# Fitting a minibinder to a charged helical face

How can a binder cover a hydrophobic patch while accommodating the charges around it? That was the problem posed by our target, a bacterial methyl-accepting chemotaxis sensory transducer, whose helices presented methionine, isoleucine and alanine among lysine, arginine and glutamate.

The target sequence was: MGLFDSFKKNSSAAPAATTANNPDTQELDFMSAIEAHVRWKVRLENYIDGNNAEKLDPDIVCQDNQCILGKWIYGAGQKYKDNPLFEEIRVVHTDFHKGAAQIIRMSDAGEKTAAMDMVQRGDHYKNSQRIKSKLARLHIELKGGEE

The starting minibinder was: QKKKKKKKKIERKIKRLEKIFEKLEKKLHENPKDELKYLERFLNFVDKVFADDDDDDDDDDDDDNNILDKVFLKLFRKFVEIVDEVKKQ

All structures and binding effects here were predicted by computation, not measured in a laboratory. Each candidate was made from the best design so far, which we will call the reference, and compared with it.

## The start of the binder's third helix

We began with N66D. The binder's Asn66 had hydrogen-bonded to both Lys41 and Glu45 of the target. The modelled interface deteriorated, and the mutation was dropped. Aspartate formed a salt bridge with the lysine but put a negative charge beside the glutamate. An amide, which can both donate and accept hydrogen bonds, probably suited that mixed pair better.

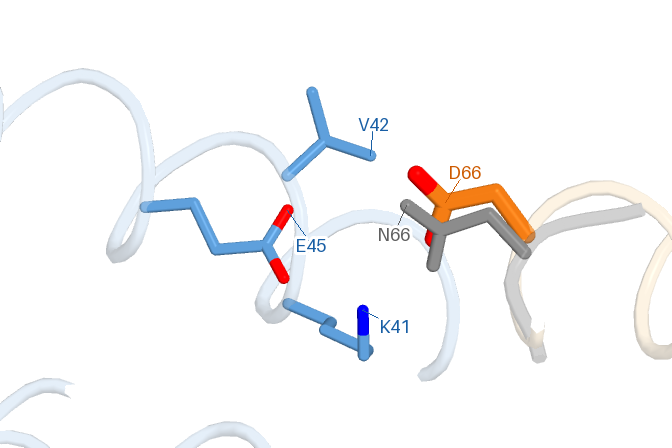
N66D beside target Lys41, Val42 and Glu45, with the old side chain gray, the new one orange and target residues blue. In every panel, a dashed line is a polar contact in that particular model; a bond that most other predictions lack is treated as absent in the text.

Next came D62G with D69N. The binder's Asp62 had rested against target Gln120, close to Glu45, while its Asp69 touched target Val38 and paired with Lys132. Computed binding went up, and this became the reference. Gly62 made a backbone hydrogen bond to target Lys41, and Asn69 kept both partners, now hydrogen-bonding to the lysine. Shedding negative charge may have helped, although neither mutation was tested alone.

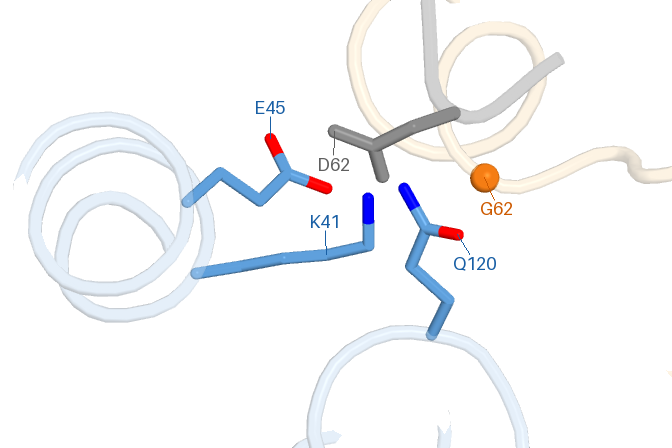
D62G with target Lys41, Glu45 and Gln120.

D63E lengthened another binder aspartate near target Glu45. Predicted affinity was essentially unchanged, so the reference stood. The glutamate only grazed target Lys41 and Gln120, apparently adding little.

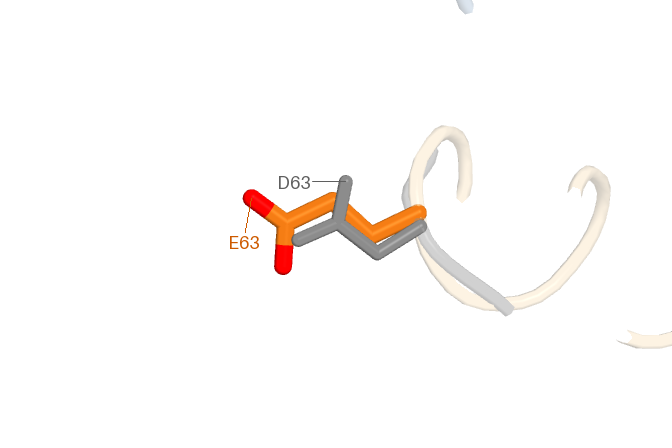
D63E, with no target residue near enough to draw.

## Across the two contacting helices

The next candidate combined E35L, V46H and V83I. The binder's Glu35 had brushed target Gly144, and neither valine had a steady partner. It came out behind in the prediction and was discarded. Leu35 made no lasting contact, His46 packed against and hydrogen-bonded to target Lys132, and Ile83 skimmed target Lys143, which lost its contact with binder Val80. These contacts did not single out a cause.

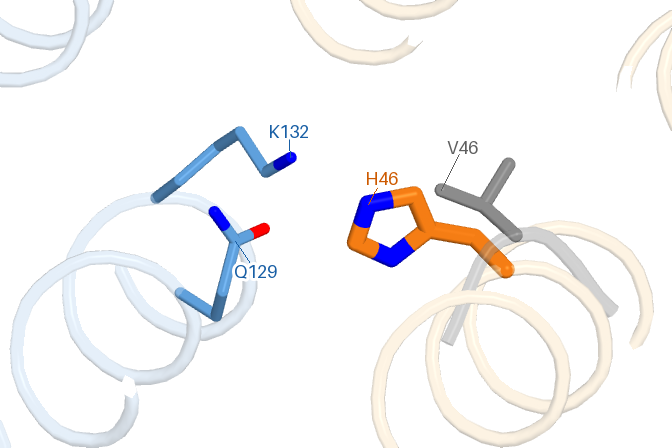
V46H with target Gln129 and Lys132.

Then came L43D, G62Q and K87Q. The binder's Leu43 had lain against target Ala136 and Arg137, its Gly62 had bonded to target Lys41, and its Lys87 had engaged the target's Lys143 backbone and Glu146. Computed binding went down sharply, and the rejected candidate could not be placed reliably on the target. Forcing a charge into leucine's packing site was a plausible cause, though the other mutations could have contributed.

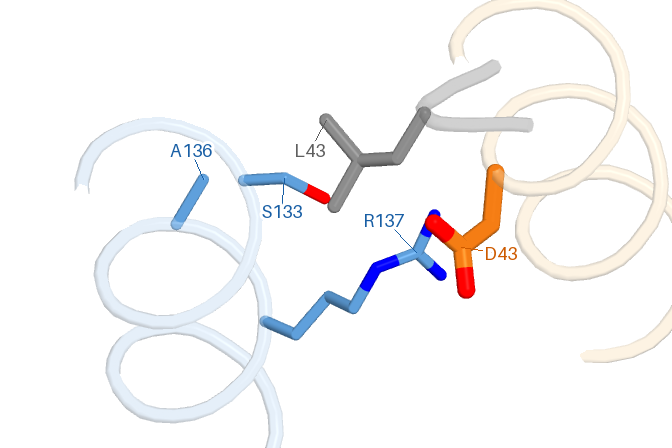
L43D laid onto the earlier design's pose, with target Ser133, Ala136 and Arg137.

N69W replaced the binder asparagine that touched target Val38 and hydrogen-bonded to Lys132. The modelled interaction got much weaker, so asparagine stayed. No dependable binding arrangement emerged, perhaps because the indole ring was too bulky for this position.

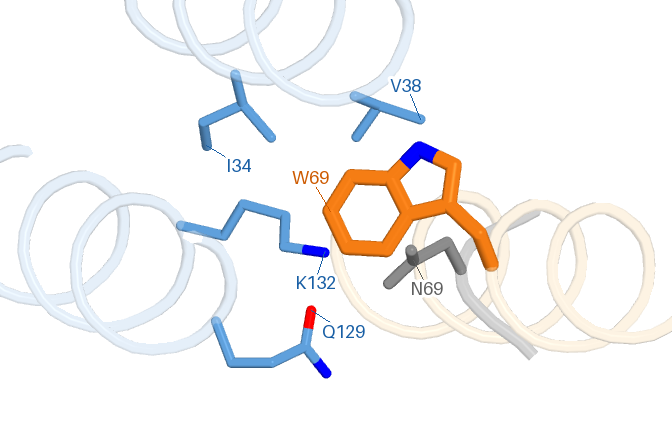
N69W with target Ile34, Val38, Gln129 and Lys132.

L36K, G62N and V83I arrived together. In the binder, Leu36 had leaned on target Ile140, Gly62 had its backbone bond to target Lys41, and Val83 lacked a regular partner. The modelled interface improved, and all three were carried forward. Lys36 lay against target Glu141, Asn62 kept the backbone bond and added a hydrogen bond to target Gln120, and Ile83 reached target Ile140. A lysine near a glutamate made electrostatic sense, but the credit could not be divided.

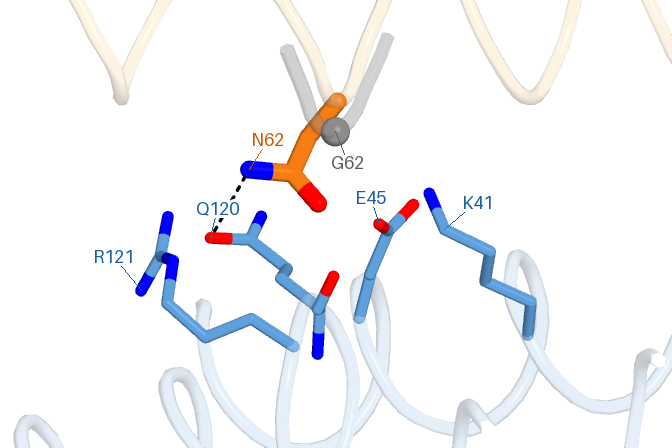
G62N with target Lys41, Glu45, Gln120 and Arg121.

## The hydrophobic centre

We turned next to L39A with F76E. The binder's Leu39 had touched target Arg137 and Ile140, while its Phe76 nestled among target Met31, Ile34, Ala136, His139 and Ile140. Predicted affinity was far lower, and the pair was dropped. Ala39 still touched Ile140. Glu76 lost Ile34 but hydrogen-bonded to His139, probably poor compensation for burying a carboxylate in such nonpolar surroundings.

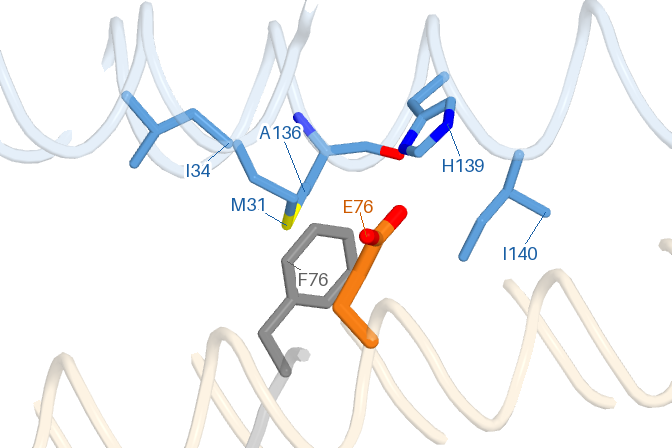
F76E among target Met31, Ile34, Ala136, His139 and Ile140.

F72A removed a binder ring that had rested on target Lys132. This candidate came out far behind in the prediction and was set aside. Alanine made no steady contact with the target. Lysine has a long hydrocarbon stem beneath its charge, and covering that stem may have been the ring's contribution.

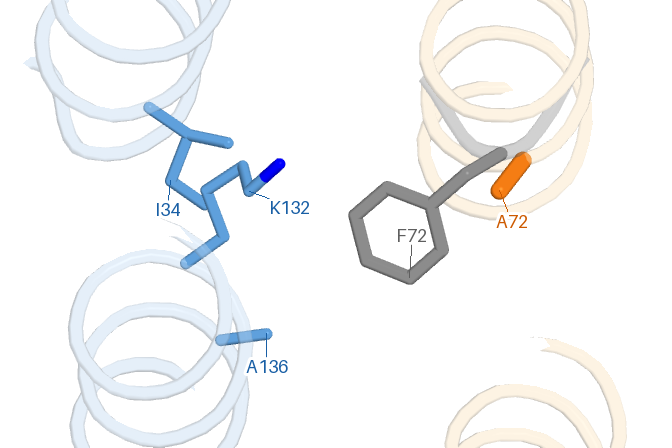
F72A with target Ile34, Lys132 and Ala136.

L39A then appeared alone, shortening the binder leucine that touched target Arg137 and Ile140. The modelled interaction got stronger, giving a new reference. Ala39 retained Ile140, while Arg137 regained a hydrogen bond with binder Asn44 and a salt bridge with binder Asp47. The smaller residue may have let the arginine settle, although those bonds had also returned with F72A and so could not guarantee a gain. This result pointed to F76E as the source of the earlier pair's loss.

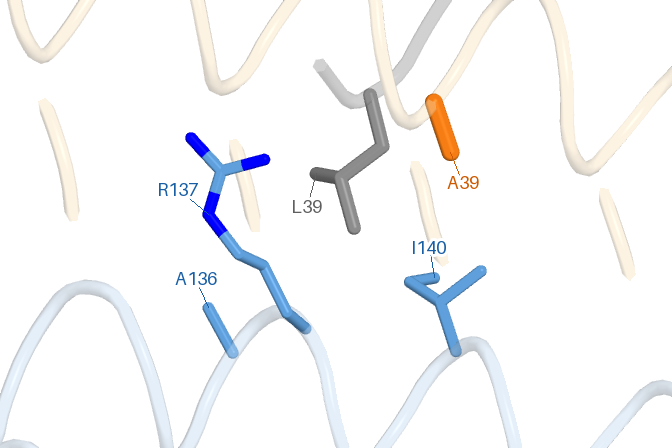
L39A with target Ala136, Arg137 and Ile140.

## Around target Gly144 and Lys132

E35L and E85K changed two binder glutamates, the first just reaching target Gly144 and the second without a stable contact. Computed binding held about level, and neither was kept. Neither replacement engaged the target consistently, which probably explained the indifference.

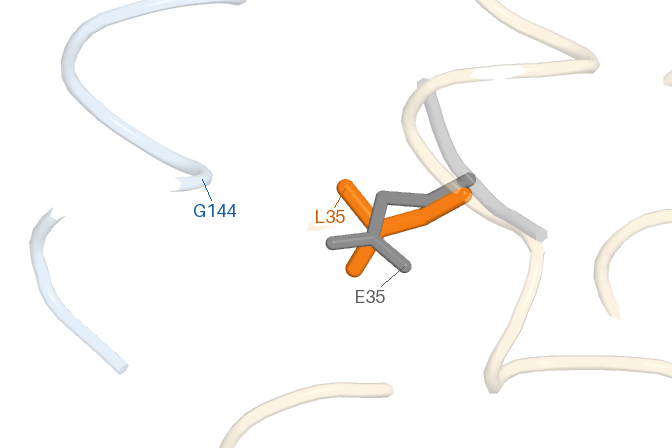
E35L with target Gly144.

Another candidate carried K7I, E35L and V46H. Of the original binder residues, only Glu35 had reached the target, lightly, at Gly144. The modelled interface deteriorated, leaving the reference in place. Ile7 found no partner, Leu35 brushed Gly144, and His46 again hydrogen-bonded to target Lys132. Both candidates containing V46H had now lost ground, whereas E35L had been tolerated without it. That cast suspicion on histidine, though its contacts did not explain the penalty.

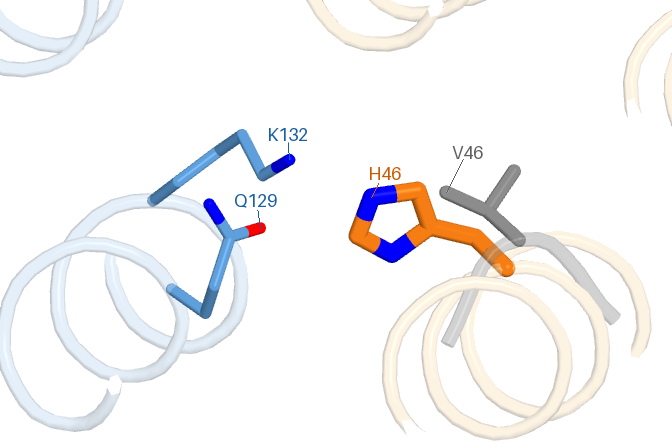
V46H beside target Gln129 and Lys132.

N69F was paired with R77K. The binder's Asn69 had contacted target Val38 and Lys132, while its Arg77 lay on target Met31 and formed a salt bridge with the target's own Glu35. Predicted affinity was lower, and both mutations were discarded. Phe69 touched target Ile34, Glu35, Val38 and Lys132 but gave up the hydrogen bond, and Lys77 lost the salt bridge. Binder Asn62, Asn65 and Asn66 also lost hydrogen bonds, suggesting that the ring might have displaced this polar stretch.

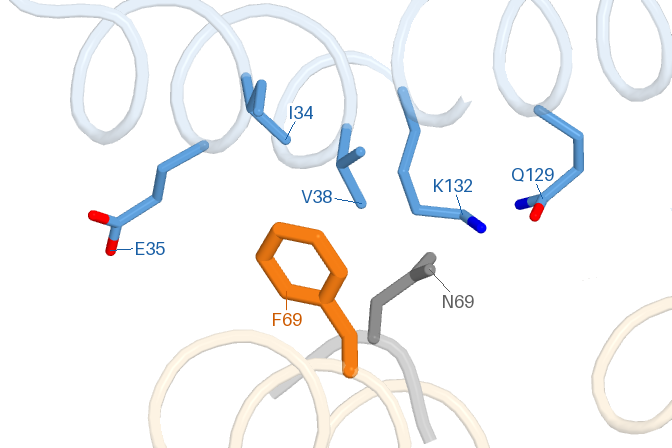
N69F with target Ile34, Glu35, Val38, Gln129 and Lys132.

## The rim of the interface

I10L, D54A and K87L came next. The binder's Ile10 and Asp54 had no persistent target contacts, while its Lys87 bonded to the backbone of target Lys143 and touched Glu147. The candidate came out about even in the prediction and was not adopted. Leu10 and Ala54 stayed unengaged and Leu87 merely grazed target Gly144, so the lysine's contacts seemed dispensable.

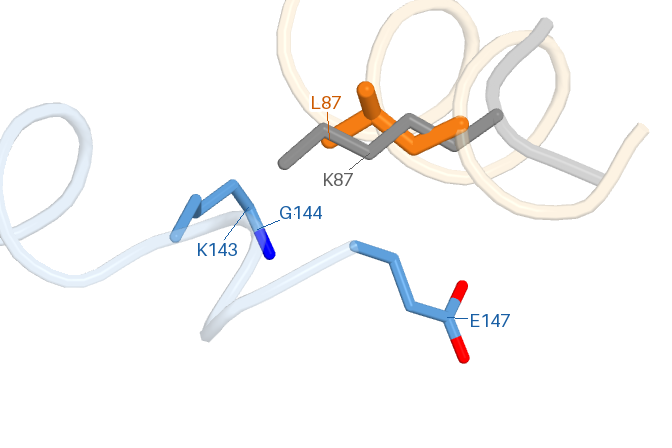
K87L with target Lys143, Gly144 and Glu147.

K87L returned alongside N44A and I83V. Besides the same lysine contacts, this put at stake binder Asn44's hydrogen bond to target Arg137 and binder Ile83's now light touch on target Ile140 and Lys143. The modelled interaction was about as strong as before, and the reference remained. Ala44 skimmed the arginine, Val83 kept both light contacts, and Leu87 rested on Lys143. The lost hydrogen bonds were perhaps easily replaced by water.

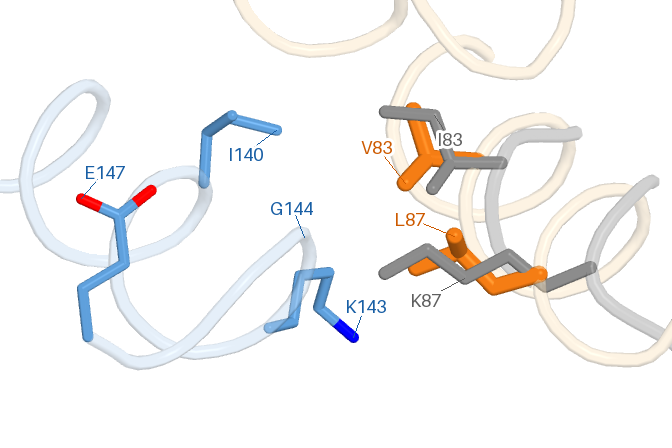
K87L and I83V with target Ile140, Lys143, Gly144 and Glu147.

D54A and N62G changed the binder's unengaged loop aspartate and an asparagine that bonded to target Lys41 and touched Gln120. Predicted affinity scarcely moved, so neither was retained. Ala54 found no partner, and Gly62 preserved the backbone bond to Lys41. The asparagine side chain thus seemed unlikely to have driven the earlier gain that it accompanied.

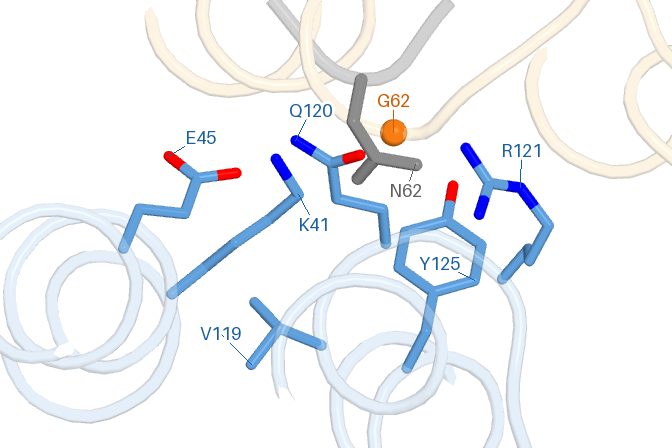
N62G with target Lys41, Glu45, Val119, Gln120, Arg121 and Tyr125.

E40K and K87Y replaced a binder glutamate that brushed target Arg137 and the lysine contacting target Lys143 and Glu147. Computed binding stayed much the same, and the reference was kept. Lys40 still only brushed the arginine, while Tyr87 lay against target Lys143 and Gly144. This edge position apparently accepted quite different side chains.

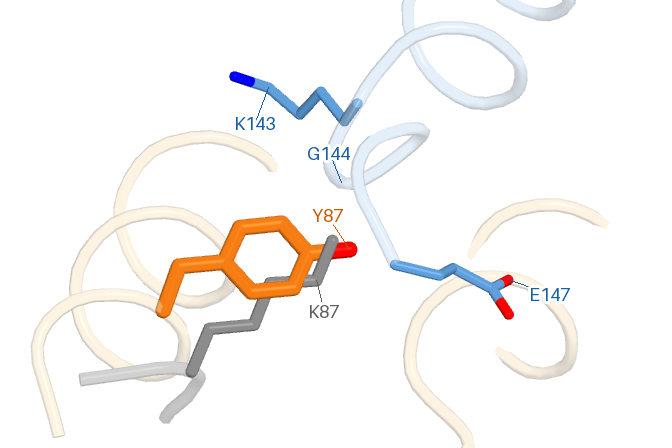
K87Y with target Lys143, Gly144 and Glu147.

## The whole binding face

The best design was the reference established by L39A alone. It differed from the start by L36K, L39A, D62N, D69N and V83I, and came out far ahead of it in the prediction, with a confidently modelled interface.

Its sequence was: QKKKKKKKKIERKIKRLEKIFEKLEKKLHENPKDEKKYAERFLNFVDKVFADDDDDDDDDDNDDNNILNKVFLKLFRKFVEIIDEVKKQ

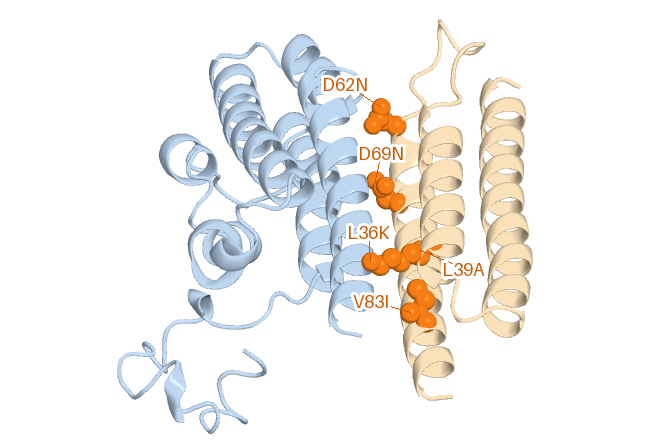
The final complex, with the target pale blue, the binder pale orange and side chains that differ from the start as orange spheres.

So what did this target want? The predictions favored aromatic packing at the centre, with binder Phe76 in the patch around target Ala136 and Ile140, and binder Phe72 along target Lys132. The binder's Leu43 and Leu73 extended that surface, while its position 39 did better with alanine than leucine.

Around the centre, the predictions favored neutral amides at binder positions 66 and 69, facing target Lys41, Glu45 and Lys132, and either glycine or asparagine at 62. The best design also paired binder Asp47, Arg77 and Asp84 with target Arg137, Glu35 and Lys143, respectively, and set binder Lys36 beside target Glu141, though none of these pairings was tested alone.

What the predictions disfavored in the binder was an acid at 66 or 76, and probably at 43, along with loss of the ring at 72, bulky aromatics at 69 and, seemingly, histidine at 46. Position 87, on the rim, left much more freedom.